# Fitting a helical minibinder to an MXAN-0049 immunity domain

A surface made mostly of loops poses an awkward chemical problem. Greasy side chains sit beside charges and exposed backbone, so a binder has to cover the nonpolar patches while replacing the water it strips from polar groups. Here a 65-residue minibinder faced such a site on the Immunity MXAN-0049 protein domain-containing protein from Flavobacteriales.

Target sequence: MNKYYVLKSLVDNEDYFAEKVNISEKGIYRESLSGVSLKSKNIKIELKKGKGKVKNNIENSLGIPIISELVSNSLLETCHNEIELYEVDVNMPTNSKYYFLNILDNIDAINFKDSLFVEIIPDTKVLSEVERLILDDFKIGSRQIFRLKHFNSEIIISQDLKNSLSKLQLSEFKFIPIEEFKYKAGTLNRY

Starting binder: MITKEEVFEKLYDMLDDESEEIIKVRNALYELEDMDIEDEDLDKVYKSAKKVIKKILKKIKEKNK

The predicted pose of the binder on its target:
Amino acid sequence: MNKYYVLKSLVDNEDYFAEKVNISEKGIYRESLSGVSLKSKNIKIELKKGKGKVKNNIENSLGIPIISELVSNSLLETCHNEIELYEVDVNMPTNSKYYFLNILDNIDAINFKDSLFVEIIPDTKVLSEVERLILDDFKIGSRQIFRLKHFNSEIIISQDLKNSLSKLQLSEFKFIPIEEFKYKAGTLNRY
Amino acid sequence: MITKEEVFEKLYDMLDDESEEIIKVRNALYELEDMDIEDEDLDKVYKSAKKVIKKILKKIKEKNK
């Protein structure tokens, strides 16, 4: 049985937060949640009204995953075929480039029989709560980074990718084992 | 007769884009909208989703006080 982790950004009060995100096309984030390649689009992303300490992730009002060049290089070494990276204009001087991370795999890998959850509407598989999340390894295969169909807000990573990212010793990321992951809509799910 | 587009426009209008909690609810609505919903079920889907979203929004408001 393979081990998987939810990749979370830790939020600190002093951290940079972009209050406004200009995206060239409105549907880009929705398509990225579904694992759609964005290479055919002319993507331009600009951050505005940001202040605070710039780290290896950039928090923003749209919640899109923006990572530093350091993190992106680690991802490219491990899972280059599973992601796309689009440079982001942070609209301030920085020592690094930053990228919007698009994950190309959205996998129907939730074991609903053995998972414990609450649906927004019964029988829709659209989740408002997760008390126990169990995944189907056979559906995941050898993937290193992916999103889950029916629960698309979270980024799931393999043990190998978790180990690679851990070598960077970045305090702004947390790796939550799937068996410890819980979610309730309407709460700030800090970890 | 309410259309699917009207249902989801109204549901999305209930959400602001201020916080992580709201963003995750919007992402869940994207999943619901992608379902194949029959026209005769749209009013029921709207009323049910509206009720759940109101409960979630109330939790967010109480936590942010």

All structures and binding effects were computed, not measured.

In the starting model, the binder's second helix lay across the site, with its third helix alongside. A script chose the mutations, and each mutant was compared with the parent, the best design up to that point.

## Glu21Lys and Ile60Val

The first mutant reversed a charge on the binder's second helix and shortened a side chain on the third. Glu21 had rested against the target's Gly186, Thr187 and Leu188, and Ile60 against Gly186. Carrying both mutations, the binder was predicted to attach about as firmly as before, so the parent stayed. Lys21 and Val60 kept the same neighbors, suggesting some tolerance along this loop, though opposing effects could have cancelled.

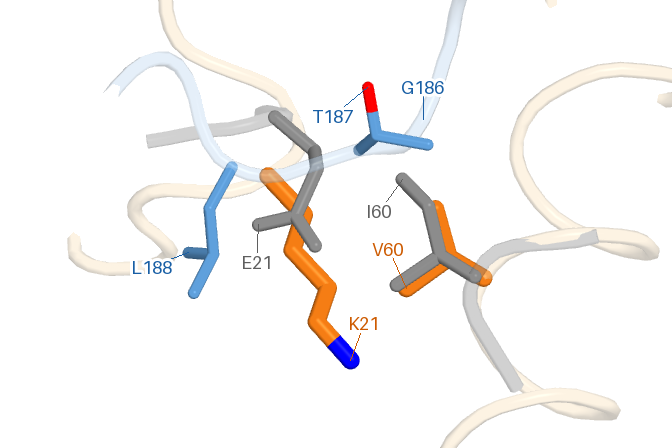
Glu21Lys and Ile60Val beside target Gly186, Thr187 and Leu188, with old side chains in gray, new ones in orange and target residues in blue. Here and below, any dashes link polar atoms that lie close in one sampled model; the discussion ignores those that don't recur across predictions.

## Ile60Leu

Next, binder Ile60, which lay against target Gly186, was exchanged for its isomer. Engineered into the parent, Ile60Leu tightened predicted binding and was carried forward. Leu60 only grazed Gly186, but elsewhere binder Arg26 gained contact with target Tyr29 and a hydrogen bond to the Leu62 backbone, while binder Glu21 left its earlier partners. Leucine suits helices better than β-branched isoleucine and may have subtly reseated the binder.

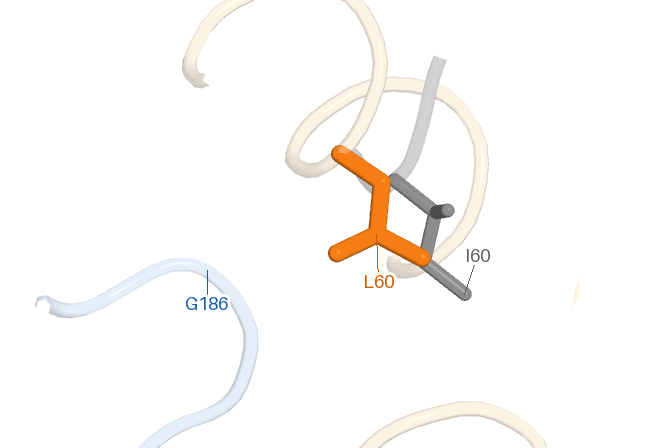
Ile60Leu beside target Gly186.

## Leu32Tyr and Leu60Lys

Binder Leu32 nestled among the target's Ile120, Ile121, Thr124 and Val126, while Leu60 skimmed Gly186. Introduced together, Leu32Tyr and Leu60Lys were a major setback for predicted binding. The mutant found no reliable binding position. Tyrosine may have crowded a largely aliphatic patch, but the lysine could also have been responsible.

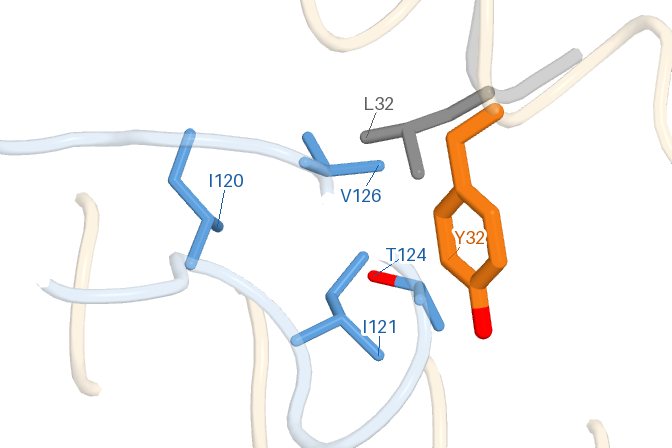
Leu32Tyr with target Ile120, Ile121, Thr124 and Val126.

## Lys24Tyr

Binder Lys24 formed a salt bridge with target Glu154 and touched Ser153 and Tyr183, though it also sat near the like-charged Lys8. After Lys24Tyr, the binder was expected to bind more loosely. The tyrosine hydrogen-bonded to the target's Lys8, Glu154 and Arg190, but the salt bridge was gone, and binder Leu32 slipped away from target Ile120 and Val126. The new bonds apparently did not repay those losses.

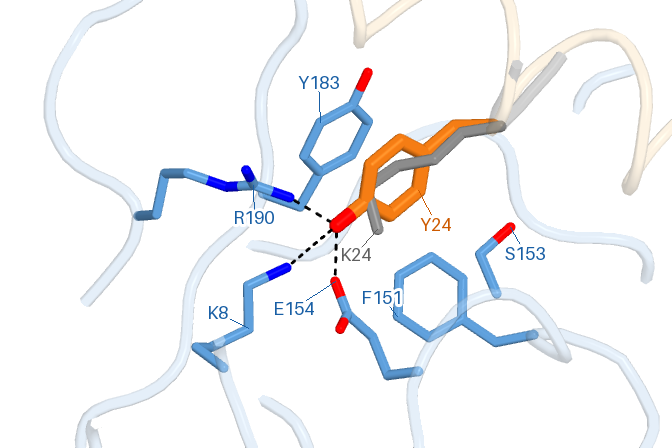
Lys24Tyr with target Lys8, Phe151, Ser153, Glu154, Tyr183 and Arg190.

## Tyr30Ala and Glu31Gln

Binder Tyr30 lay against the target's Arg30 and Leu33. Its neighbor Glu31 touched target Val126, Lys149 and His150, and hydrogen-bonded to the His150 backbone. Carrying Tyr30Ala and Glu31Gln, the binder was predicted to attach far less firmly, and it could not be placed with confidence. An aromatic ring and a negative charge had vanished together, and either might have mattered.

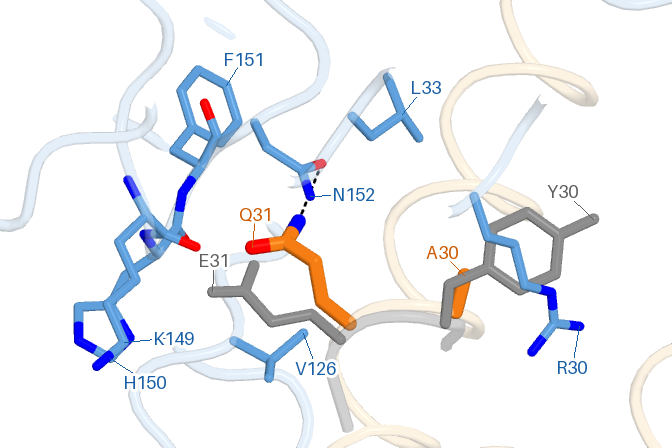
Tyr30Ala and Glu31Gln near target Arg30, Leu33, Val126 and Lys149 to Asn152.

## Ala28Arg

Binder Ala28 lightly brushed the target's Ile120, Val126, Leu127 and Asn152. Built into the parent, Ala28Arg greatly loosened modelled binding. Arginine reached target Phe151 and hydrogen-bonded to Asn152 and Ser153, but binder Asn27 lost its backbone hydrogen bond with Asn152. A long, charged side chain in this partly greasy space probably disturbed the fit around it.

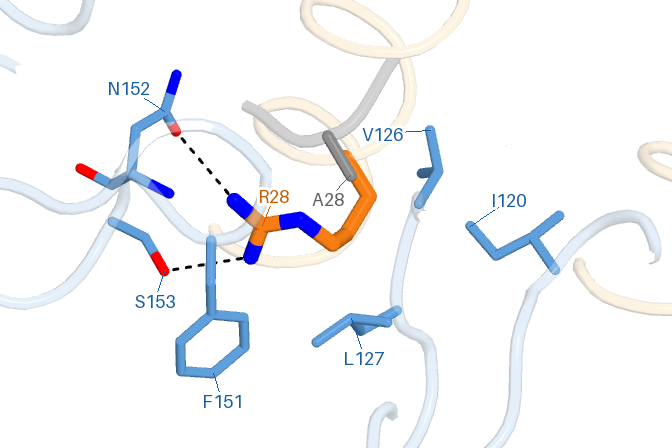
Ala28Arg among target Ile120, Val126, Leu127 and Phe151 to Ser153.

## Met35Ile

Met35, in the loop after the binder's second helix, leaned on target Thr124. Introduced into this binder, Met35Ile was a setback for predicted binding. Isoleucine still touched Thr124, so the contacts left the decline unexplained. Perhaps the loop accommodated flexible methionine more easily than a branched side chain.

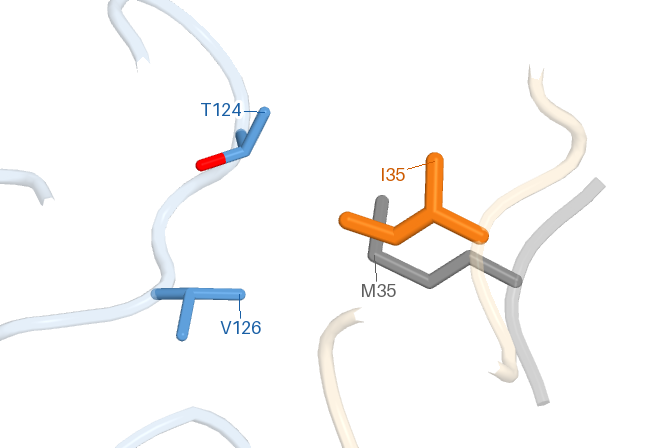
Met35Ile beside target Thr124 and Val126.

## Asn27Val

Binder Asn27 hydrogen-bonded to the target's Tyr29 and Ser153, made a backbone hydrogen bond with Asn152, and touched Leu33. After Asn27Val, the binder was expected to bind much more loosely. Valine sat against target Tyr29, Leu33 and Ser153 without those bonds, and binder Arg26 lost its contacts too. The position seemed to need an amide's ability to satisfy nearby hydroxyl groups.

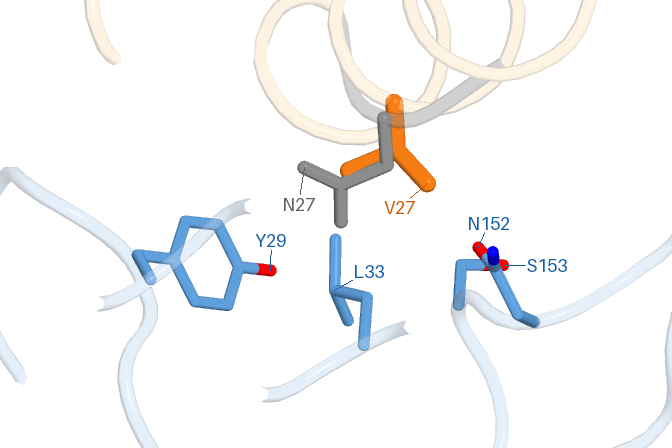
Asn27Val with target Tyr29, Leu33, Asn152 and Ser153.

## Glu21Arg

In the current parent, binder Glu21 rested on target Ala185. Carrying Glu21Arg, the binder was predicted to hold on far less firmly. Arginine hydrogen-bonded to the target's Gly186 backbone and touched Leu188, while binder Glu18 and Ile23 lost contact with target Ser61 and Gly63. Lysine had been tolerated here in an earlier background, alongside Ile60Val, so the bulky guanidinium group seemed a likelier cause than charge alone.

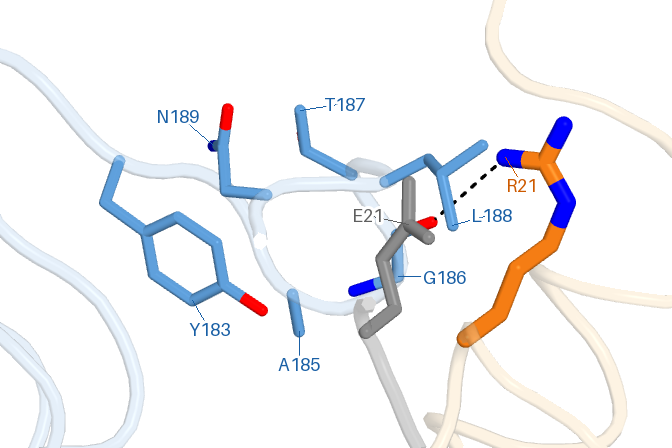
Glu21Arg near target Tyr183 and Ala185 to Asn189.

## Glu31Tyr

This mutant put an aromatic ring in place of binder Glu31, which met the target's Val126, Lys149 and His150. Engineered into the parent, Glu31Tyr sharply weakened predicted binding. No dependable arrangement of the complex emerged. The rigid ring was presumably a poor substitute for a carboxylate that could accept a backbone hydrogen bond near a lysine.

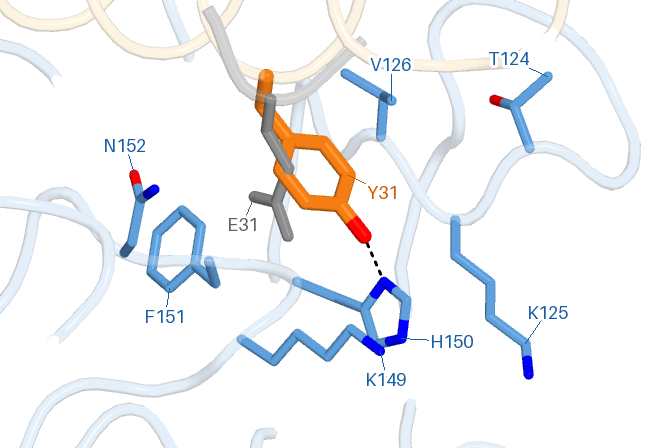
Glu31Tyr near target Thr124 to Val126 and Lys149 to Asn152.

## Glu31Met

Methionine offered a similar reach to binder Glu31, the hydrogen-bond partner of the target's His150 backbone, without the charge. Introduced alone, Glu31Met was a large setback for computed binding. It still touched target Val126 and His150, but lost the hydrogen bond and the Lys149 contact. Together with the tyrosine result, this suggested that filling the space could not replace the carboxylate.

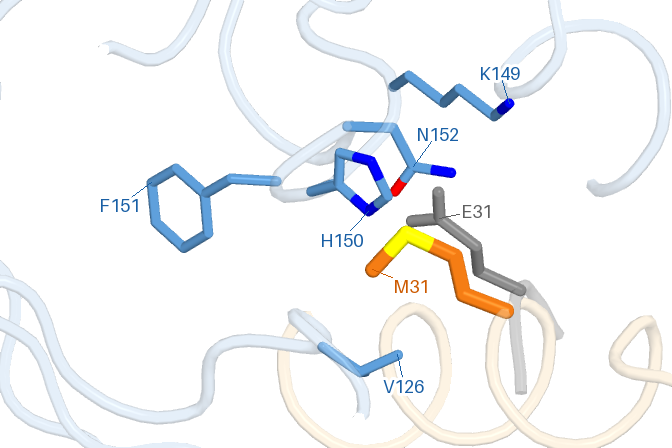
Glu31Met with target Val126 and Lys149 to Asn152.

## Glu20Lys

Binder Glu20 formed a salt bridge with target Lys8. After Glu20Lys, the binder was expected to bind far more loosely, and its placement became uncertain. The reversal probably turned attraction into repulsion, near a target lysine that already had binder Lys24 close by.

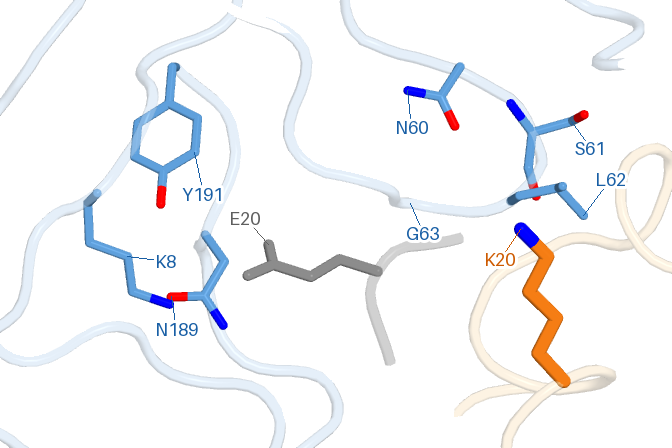
Glu20Lys, laid onto the parent's pose, near target Lys8, Asn60 to Gly63, Asn189 and Tyr191.

## Tyr30Arg

Binder Tyr30 covered the target's Arg30 and Leu33, with its backbone hydrogen-bonded to that arginine. Carrying Tyr30Arg, the binder was predicted to attach much less firmly, with no convincing docked position. A ring can lie comfortably against both arginine and leucine, whereas a second arginine brings like charges together. Loss of the ring may also have contributed to the earlier Tyr30Ala result.

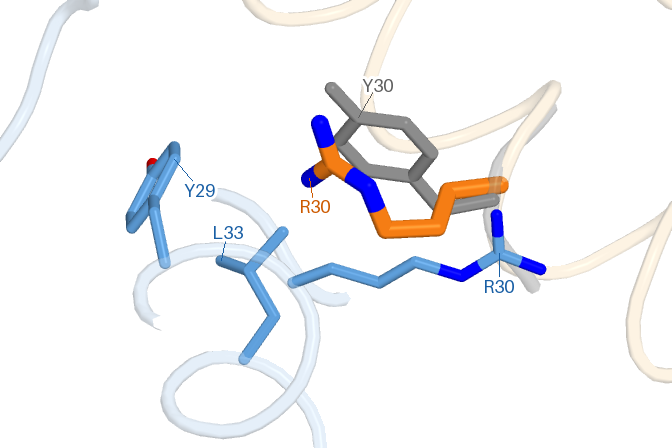
Tyr30Arg, laid onto the parent's pose, beside target Tyr29, Arg30 and Leu33.

## Ile23Tyr and Glu31Asp

Binder Ile23 touched target Gly63, while Glu31 reached the target's His150 backbone. Engineered in together, Ile23Tyr and Glu31Asp greatly loosened predicted binding, leaving no trustworthy model of the complex. Aspartate kept the charge but may have fallen short of its partner, or tyrosine may have crowded the target's loop. The pairing could not separate the two.

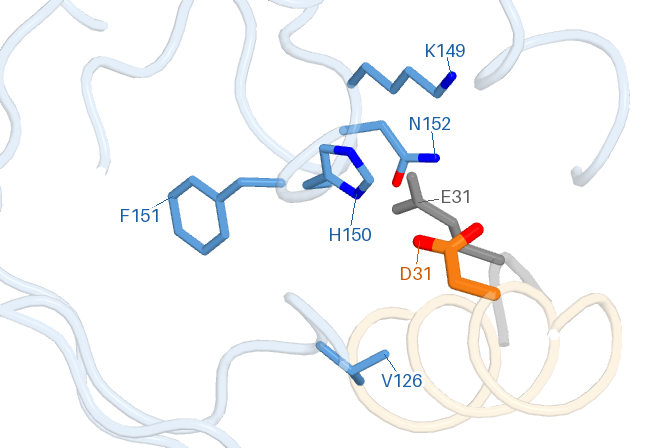
Glu31Asp near target Val126 and Lys149 to Asn152.

## Glu33Asp

Binder Glu33 formed a salt bridge with target Arg30. Introduced into the parent, Glu33Asp was roughly neutral for predicted binding and was not carried forward. Aspartate kept the bridge and also pressed against the arginine, whose long, flexible side chain could presumably meet an acid of either length.

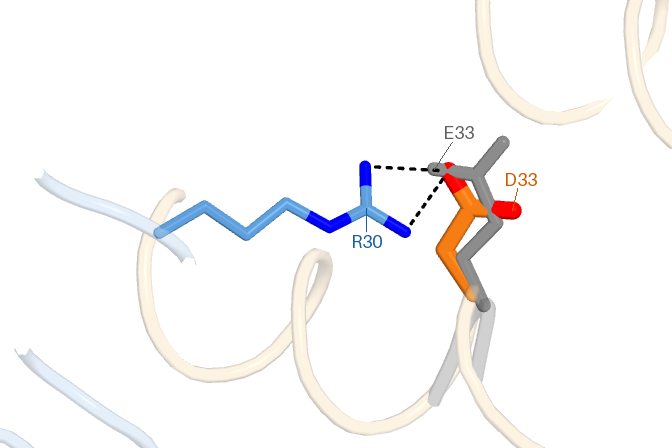
Glu33Asp beside target Arg30.

## Ala28Gln and Val45Arg

Binder Ala28 sat just within reach of the target's Ile120, Val126, Leu127 and Asn152, and Val45 on the third helix touched target Ile121. After Ala28Gln and Val45Arg, the binder was expected to bind much more loosely, and it had no well-defined position. Both mutations pushed larger polar groups toward hydrophobic surface. That echoed Ala28Arg, although either could have caused the loss.

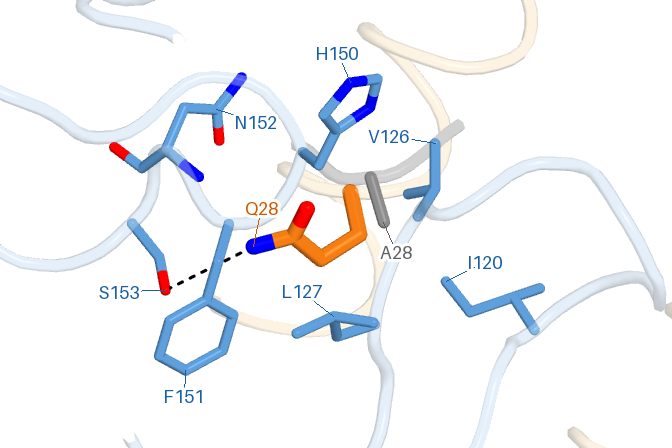
Ala28Gln among target Ile120, Val126, Leu127 and His150 to Ser153.

## Glu21Gly

This mutant removed the side chain of binder Glu21, which rested on target Ala185. Carrying Glu21Gly, the binder was predicted to attach far less firmly. Glycine made no lasting contact with the target, and binder Ile23 and Leu32 lost touch with target Gly63 and Ile120. Its flexibility may also have unsettled the start of the helix.

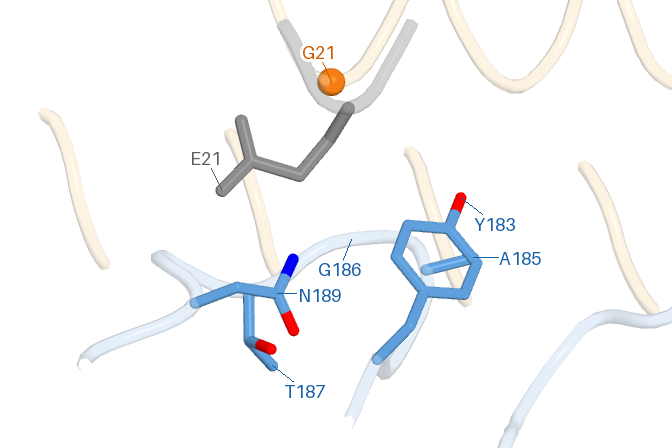
Glu21Gly near target Tyr183, Ala185, Gly186, Thr187 and Asn189.

## Glu18Asp and Glu21Asp

Two binder acids were shortened: Glu18, in a loop touching target Ser61, and Glu21, against target Ala185. Engineered into the parent, the pair tightened predicted binding and was kept. Asp18 added contact with target Phe17. Asp21 hydrogen-bonded to the target's Tyr183 and Gly186 backbone and touched Leu188 as well as Ala185. The shorter side chains may have allowed a closer fit, though neither was tested alone.

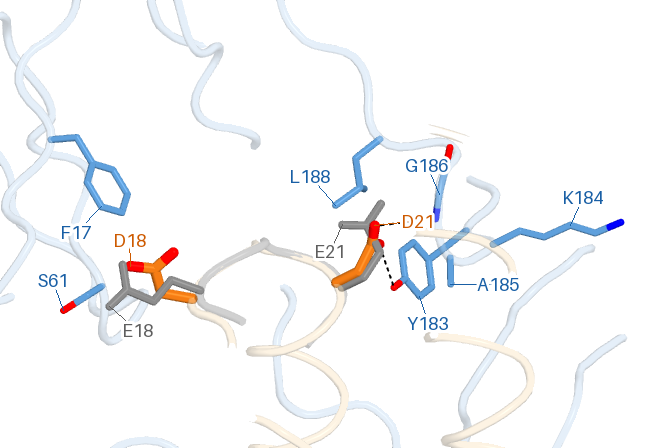
Glu18Asp and Glu21Asp with target Phe17, Ser61, Tyr183 to Gly186 and Leu188.

## What this target wants from a binder

The best design carried Glu18Asp, Glu21Asp and Ile60Leu. It was predicted to bind far better than the starting binder, with a confidently modelled interface.

Final binder: MITKEEVFEKLYDMLDDDSEDIIKVRNALYELEDMDIEDEDLDKVYKSAKKVIKKILKKLKEKNK

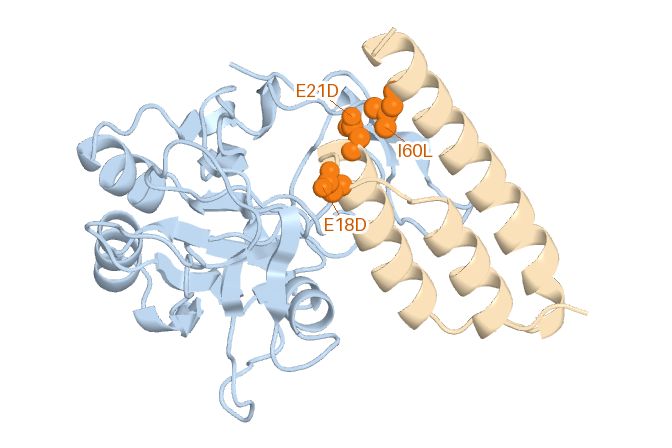
The final complex, with the target in pale blue, the binder in pale orange and side chains that differ from the start as orange spheres.

The predictions favored a second helix with precisely matched polar groups: binder Glu20 against target Lys8, Lys24 against Glu154, Asn27 at Ser153, and Glu31 at the His150 backbone. Facing target Arg30, they favored an aromatic ring at binder position 30 and accepted either acid at 33. Aspartates at 18 and 21 did well as a pair.

Near the target's Ile120 to Val126 stretch, the predictions favored a small residue at binder position 28 and methionine over isoleucine at 35. Binder Leu32 and Val45 supplied aliphatic packing there, although both were changed only in double mutants. Leucine was preferred at 60 despite making little direct contact.

The changes to avoid, by these predictions, were positive charges facing target Lys8 or Arg30, bulk at binder position 28, arginine or glycine at 21, and greasy or aromatic replacements for the polar residues at 24, 27 and 31. New hydrogen bonds were no guarantee of better predicted binding when established contacts were lost along the way.